# Side-chain changes in a minibinder against a bacterial 4Fe-4S ferredoxin-type domain-containing protein

Target sequence: MAHRFDEGSPMRVAIKLDENLCKGCMLCVEFCPKDVFESTDRLNQKGYFLPQVAHPDRCTGCMLCEHLCPDMAIEVVVQRVSRRP

Starting binder: PPPYYLDAESAARVLDRLADRFERAGPELAEEDEKVARRMLRFIASAKGLPEEVRRFLRENASLPPREQMRLFRRRLGAPAFARAMNLGLNP

Computed backbone of the complex, before any changes:
Amino acid sequence: MAHRFDEGSPMRVAIKLDENLCKGCMLCVEFCPKDVFESTDRLNQKGYFLPQVAHPDRCTGCMLCEHLCPDMAIEVVVQRVSRRP
Amino acid sequence: PPPYYLDAESAARVLDRLADRFERAGPELAEEDEKVARRMLRFIASAKGLPEEVRRFLRENASLPPREQMRLFRRRLGAPAFARAMNLGLNP
């Protein structure tokens, strides 16, 4: 039986970071309005520090990080959760 | 790790993508968009060594909504000024 309280978000949001494209500018960390990203000291293969998706549950799917990333390393996928048939 | 530098072409792409988003977004996203625009303006304003043209622009337009300030920034100062201001903030 489906839950009767779907008032939160009927959407699932996945945030994908392409670690090979990222060059570590951290603009996503600085500007995400829900503070979803944090900096790390992890390096990618090219020696750039990577951000991480530290708080994915805060994301509302606004897509601003995709627009802000100069290296196009972030993809936000938003799917509406269907009720079971 | 290598320092990050935002070249003028990348800066223009970011400004263009933001302008399109700010133009296209409906009222349900306006609060988030204003918050991002405000954070970006604050990031720029906090940079050391800003050109006087940028400092004057920020001072003269401080009372406008953040998205309007960003729209005017793009139109009046352009991508080279944006890239310079962002790079000053990225490499303090």

All structures and binding effects here were computed rather than measured, and they may be mistaken.

## Step 1: L90A

The starting design served as the first reference. L90A shortened binder Leu90, which lay against target Leu27 from helix 5. The variant scored below the reference. Ala90 made no lasting contact, and binder Met86 also lost touch with Leu27, suggesting that the leucine helped hold a small hydrophobic cluster together.

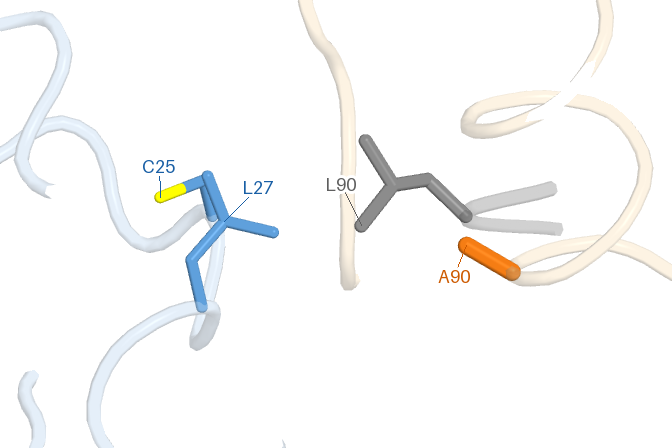
L90A near target Cys25 and Leu27, with the old side chain in gray, the new one in orange and target residues in blue. In every panel, a dashed line is a polar contact in that particular model; only those that persist from model to model count as bonds in the text.

## Step 2: K35R

Binder Lys35, in helix 2, touched target Pro33 and hydrogen-bonded to its backbone. With K35R the design scored about level with the reference, and lysine stayed. Arg35 did not engage the target, while binder Arg13 reached target Met72. Gains elsewhere may have offset the losses.

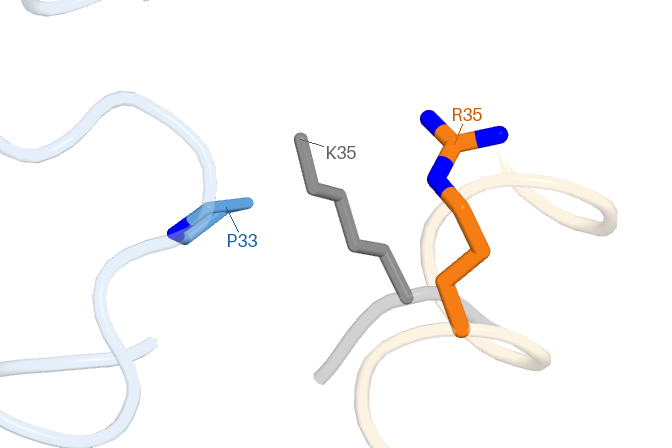
K35R beside target Pro33.

## Step 3: L90E

L90E put an acid in place of the binder leucine that met target Leu27. This was expected to be a much weaker binder. Glu90 found no stable partner, the binder shifted, and its Tyr4 lost a hydrogen bond to target Asp71. A charged group was probably a poor match for this nonpolar spot.

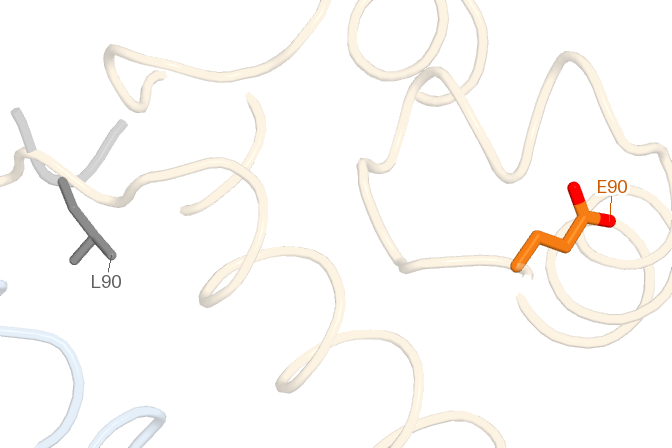
L90E, with the old binder laid onto the new pose.

## Step 4: M40Y

Binder Met40, in helix 2, rested against target Phe31, and M40Y made it aromatic. The design scored far below the reference. Tyr40 still touched Phe31, but binder Arg17, Arg21 and Met86 each lost a contact. The rigid ring may have fitted poorly where methionine could bend.

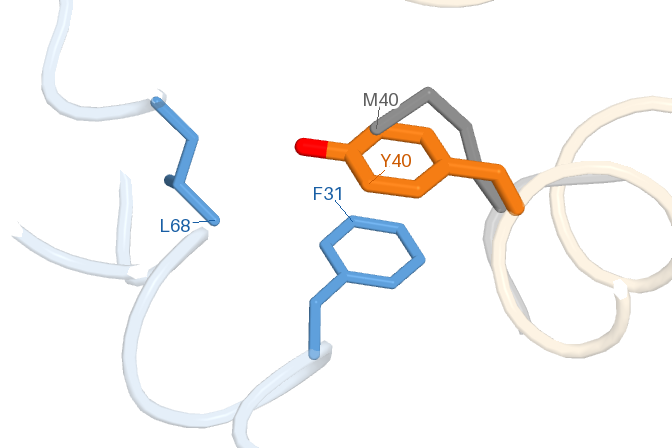
M40Y with target Phe31 and Leu68.

## Step 5: M40R

M40R gave the same binder position, next to target Phe31, a long, charged side chain. It was expected to be a far weaker binder than the reference. The complex could not be modelled reliably, so no contacts could be read. Burying a charge beside a hydrophobic surface was a plausible cause.

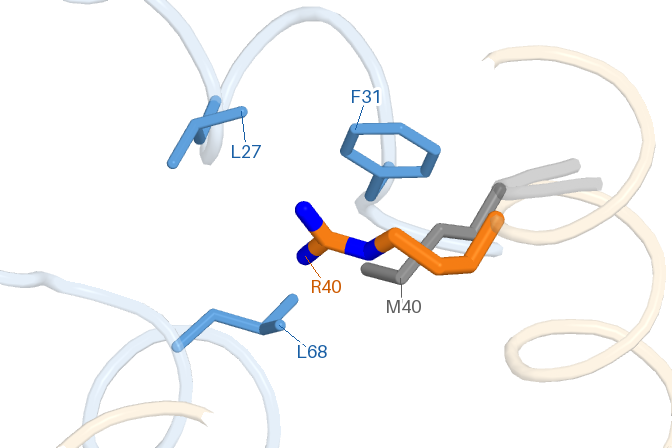
M40R with target Leu27, Phe31 and Leu68.

## Step 6: F43I

F43I replaced the ring of binder Phe43, which covered target Glu30 and Phe31 from helix 2. The result scored far below the reference. Ile43 touched the same residues, but other contacts slipped, including that of binder Met86 with target Leu27. Hydrophobicity alone seemed insufficient, and the ring's size or flat face probably mattered.

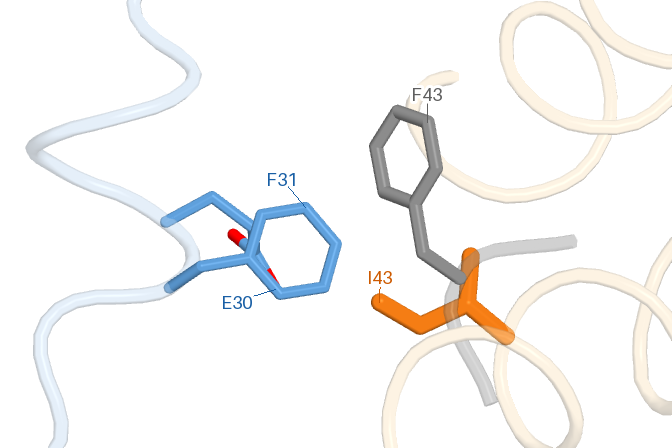
F43I against target Glu30 and Phe31.

## Step 7: S10Y and E32F

S10Y changed binder Ser10, in helix 1, which only grazed target Pro70. E32F changed binder Glu32, in helix 2, which touched target Pro33 and hydrogen-bonded to Thr60. The pair scored below the reference.

Tyr10 met target Leu68 and Pro70, bonding to the Leu68 backbone, and Phe32 met target Pro33, Lys34 and Cys62. However, the Thr60 bond disappeared, as did those from binder Arg17 to the target backbone. These losses may have outweighed the added packing, though neither change could be blamed alone.

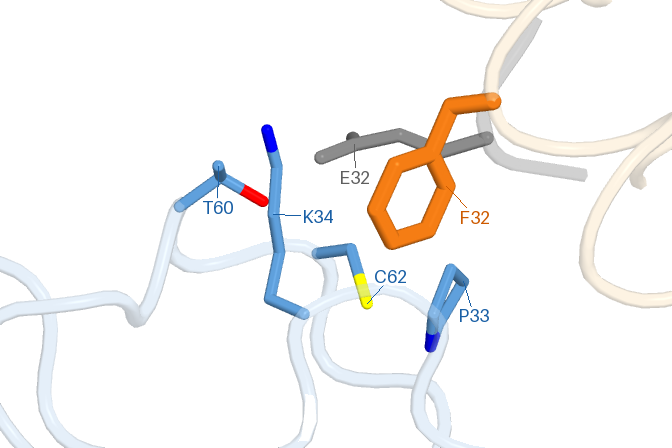
E32F among target Pro33, Lys34, Thr60 and Cys62.

## Step 8: A8L and V14I

A8L and V14I both enlarged residues in binder helix 1, where Ala8 had no regular partner and Val14 sat against target Leu68 and Pro70. The variant was expected to be a much weaker binder. It docked differently, with Ile14 now at target Pro33 and Leu64 and Leu8 still unengaged. Crowding at position 14 was one possible cause, but the changes were not tested separately.

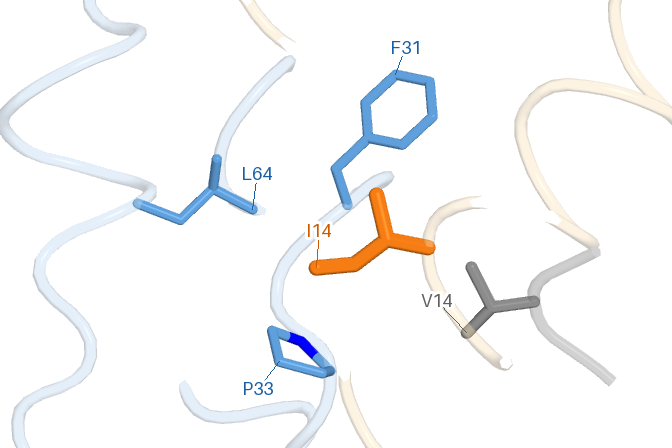
V14I with target Phe31, Pro33 and Leu64, the old binder laid onto the new pose.

## Step 9: R39F

Binder Arg39, in helix 2, touched target Phe31, hydrogen-bonded to the Cys32 backbone and formed a salt bridge with Asp35. R39F scored below the reference. Phe39 retained only the Phe31 contact, and the likely cost was the polar interactions that a phenyl ring cannot supply.

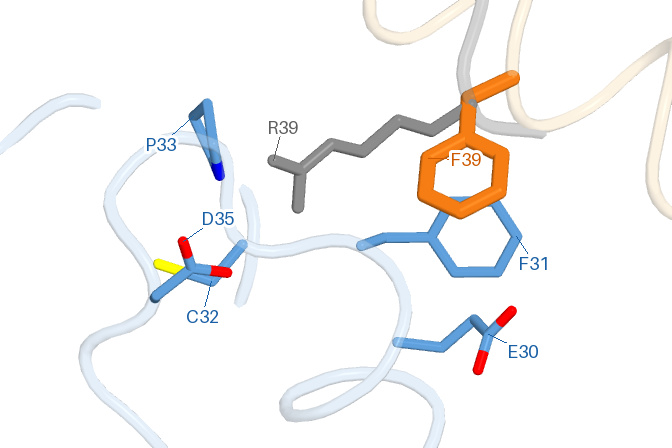
R39F with target Glu30, Phe31, Cys32, Pro33 and Asp35.

## Step 10: P1Y

P1Y replaced binder Pro1, which leaned on target Phe49 from the N-terminal loop. The design was expected to be a weaker binder. Tyr1 did not settle on the target, and losing the Phe49 contact may have contributed.

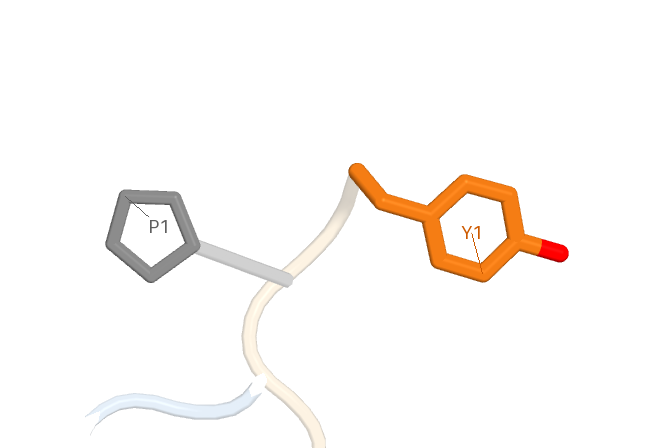
P1Y, with the old binder superimposed on the new pose.

## Step 11: R39K

R39K kept a positive charge at the binder position that contacted target Phe31, Cys32 and Asp35. The variant scored above the reference and took its place. Lys39 lay along target Glu30 and Phe31 and hydrogen-bonded to the Glu30 backbone, without the Asp35 salt bridge. Elsewhere, binder Arg13 reached target Met72, and binder Arg17 traded a backbone bond at target Cys69 for one at Glu66. The slimmer cation may have fitted more easily, although the mixed gains and losses offered no clear explanation.

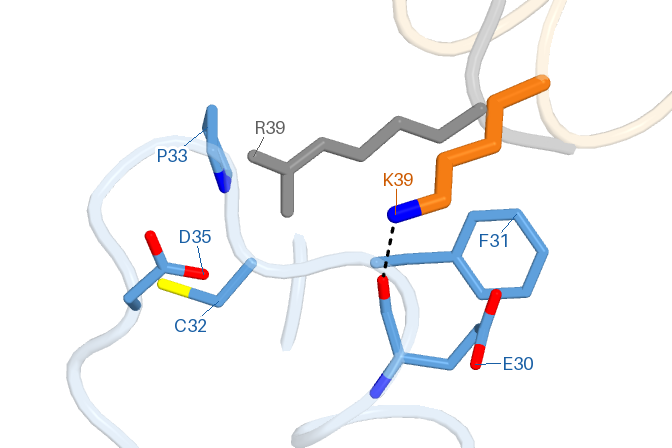
R39K with target Glu30, Phe31, Cys32, Pro33 and Asp35.

## Step 12: L29F

With Lys39 in place, L29F changed binder Leu29, a loop residue with no persistent target contact. This was expected to be a stronger binder and became the reference. Phe29 lay across the target loop of Thr60, Gly61 and Cys62, while binder Glu32 picked up a hydrogen bond to Thr60 and a contact with Cys62. Glycine leaves the backbone exposed, which probably gave the flat ring a surface to rest on.

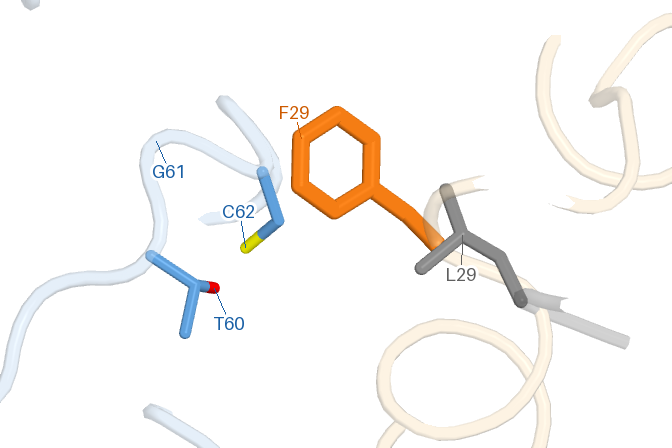
L29F beside target Thr60, Gly61 and Cys62.

## Step 13: R21S and K35F

R21S shortened binder Arg21, in helix 1, which touched target Leu64 and His67 and bonded to the Cys62 backbone. K35F replaced the binder lysine at target Pro33. Together they scored about the same as the reference and were not kept. Ser21 only brushed Leu64 and His67, and Phe35 touched Pro33 without a hydrogen bond. A new salt bridge from binder Arg17 to target Glu66 may have compensated.

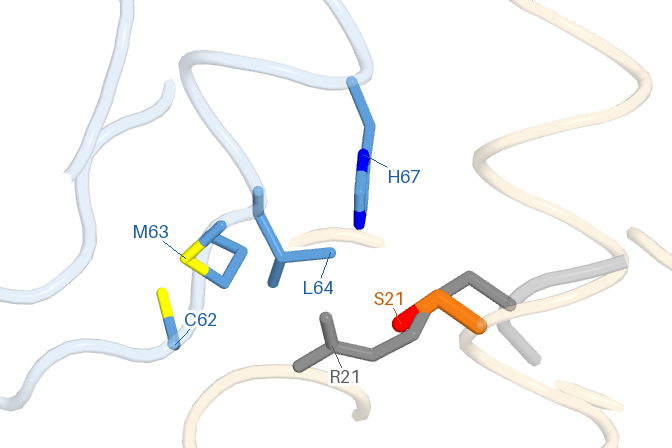
R21S near target Cys62, Met63, Leu64 and His67.

## Step 14: E32D and V36F

E32D and V36F both altered binder helix 2. Glu32 had contacted target Pro33, Thr60 and Cys62, and Val36 had touched target Pro33 and Leu64. The design scored above the reference, and both changes were carried forward.

Asp32 kept the glutamate's contacts and added a salt bridge to target Lys34. Phe36 spanned target Phe31, Pro33, Leu64 and Leu68. Binder Lys39 moved its hydrogen bond from target Glu30 to Cys32 and paired with Asp35. Fuller coverage of the hydrophobic patch and better charge pairing could both have helped, but their shares could not be separated.

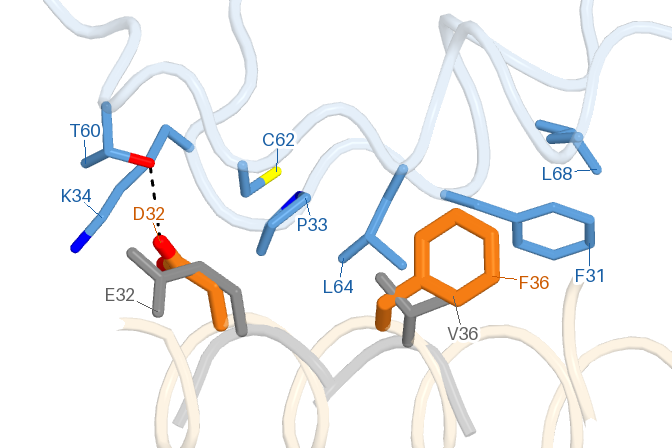
E32D and V36F with target Phe31, Pro33, Lys34, Thr60, Cys62, Leu64 and Leu68.

## Step 15: E28T and F29N

E28T and F29N changed neighbouring binder loop residues. Glu28 had no stable target partner, whereas Phe29 covered target Thr60 through Cys62. The variant scored on a par with the reference, which was retained. Neither new residue held a contact, although binder Asp33 reached target Leu64. The contacts did not explain why the ring could now be lost at so little cost.

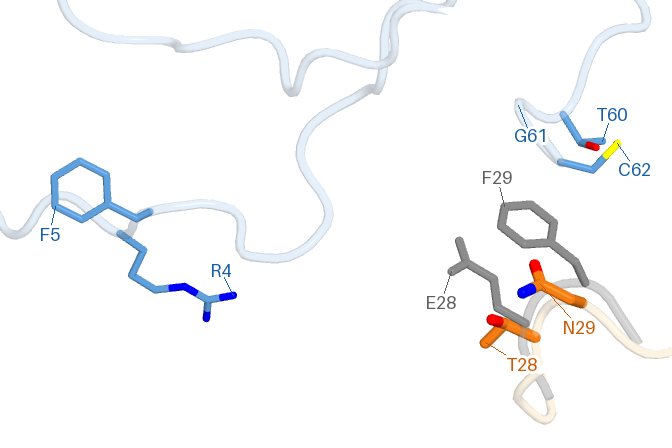
F29N and E28T with target Arg4, Phe5, Thr60, Gly61 and Cys62.

## Step 16: M86Q

Binder Met86, in helix 5, nestled against target Leu27 and Phe31. M86Q, a polar substitution of similar size, was expected to give a far weaker binder. Gln86 held neither contact, the pose shifted, and the binder's N-terminal loop changed partners. The amide probably could not replace methionine's nonpolar surface.

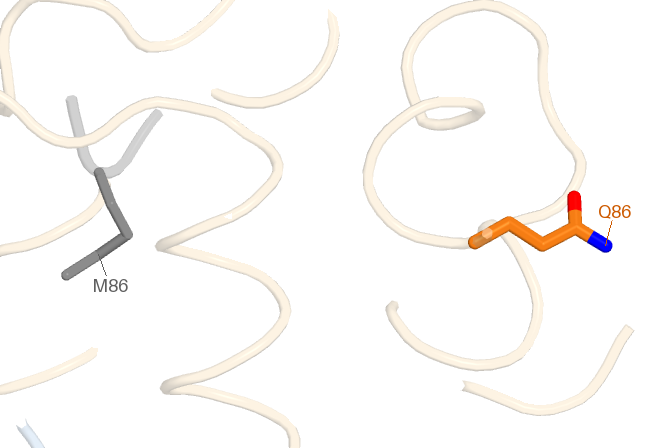
M86Q, with the old binder overlaid on the new pose.

## Step 17: L6R

L6R put a charge at binder Leu6, a loop residue resting on target Pro70. The design scored below the reference. Arg6 made no sustained contact, and binder Pro1, Pro2 and Tyr4 left target Phe49, Tyr48 and Lys23, respectively, as other contacts formed. Leucine on the proline ring seemed to anchor this loop.

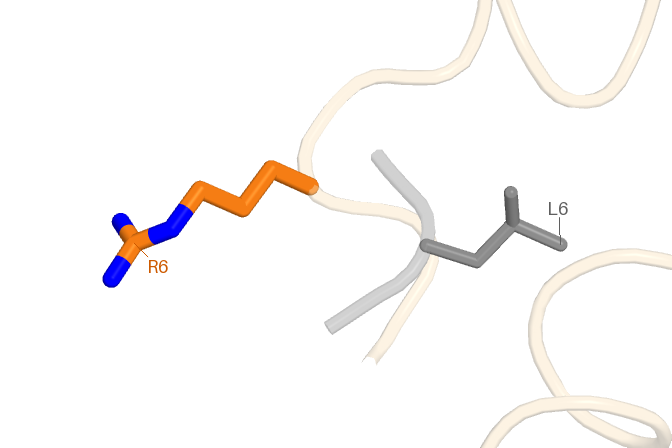
L6R, with the old binder laid onto the new pose.

## Step 18: F36W

F36W enlarged the binder ring that sat among target Phe31, Pro33, Leu64 and Leu68. The variant scored far below the reference. Trp36 kept these partners except Pro33, while binder Leu18, Asp32 and Phe43 each lost a contact. The indole was probably too bulky for the site and disturbed the packing around it.

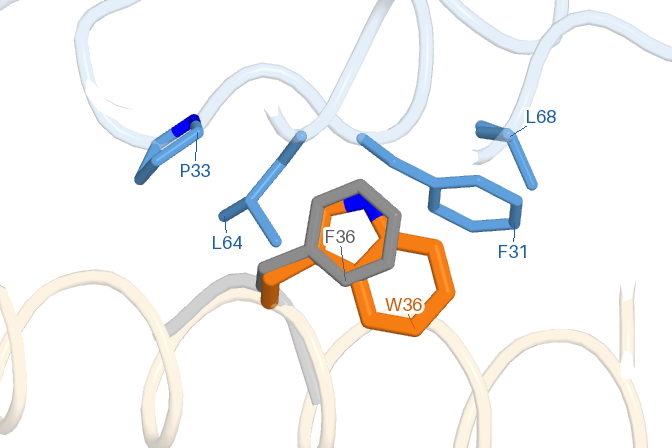
F36W among target Phe31, Pro33, Leu64 and Leu68.

## Step 19: P1G and R21H

P1G removed the binder proline at target Phe49, and R21H replaced the arginine contacting target Cys62, Leu64 and His67. This was expected to be about as strong a binder as the reference and was not adopted. Gly1 skimmed target Gly47 and Phe49. His21 kept Leu64 and His67 but lost the Cys62 bond, and binder Phe22 reached Leu64. Neither original residue appeared essential, so reduced Phe49 contact may not fully explain the P1Y result.

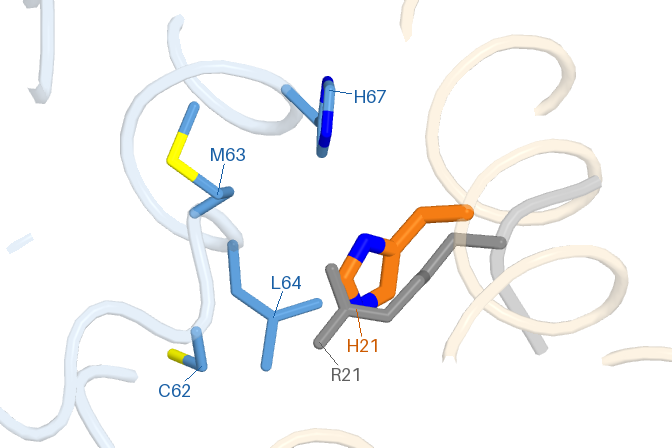
R21H near target Cys62, Met63, Leu64 and His67.

## Final design: L29F, E32D, V36F and R39K

The best design was the reference established in step 14. It scored far above the start, and its interface was predicted with confidence.

Final binder: PPPYYLDAESAARVLDRLADRFERAGPEFAEDDEKFARKMLRFIASAKGLPEEVRRFLRENASLPPREQMRLFRRRLGAPAFARAMNLGLNP

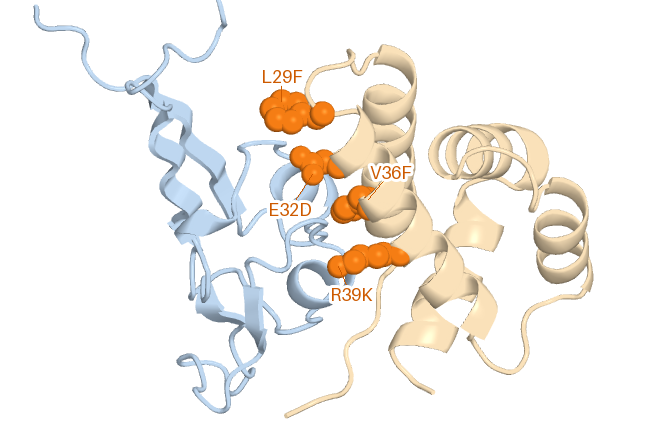
The final complex, with the target in pale blue, the binder in pale orange and side chains that differ from the start as orange spheres.

## What the predictions favored

The predictions favored close-fitting nonpolar side chains over target Leu27, Phe31, Pro33, Leu64 and Leu68. On the binder, that meant phenylalanine at 36 and 43, methionine at 40 and 86, and leucine at 90. Binder Leu6, Val14 and Leu18 covered the area around target Leu68 and Pro70. Phenylalanine at binder position 29 helped when introduced, though it was later replaceable in a paired change.

Around this core, the preferred design had binder Lys39 facing target Asp35 and binder Asp32 facing target Lys34 and Thr60, with further hydrogen bonds from binder Tyr4 and Arg17. Binder positions 21 and 35 appeared more tolerant.

The predictions argued against polar or charged residues at binder positions 6, 40, 86 and 90, and against Tyr1, Phe39 and Ala90. Shape seemed to matter too: both Trp36 and Ile43 kept hydrophobic contact with the target, yet were expected to give much weaker binders.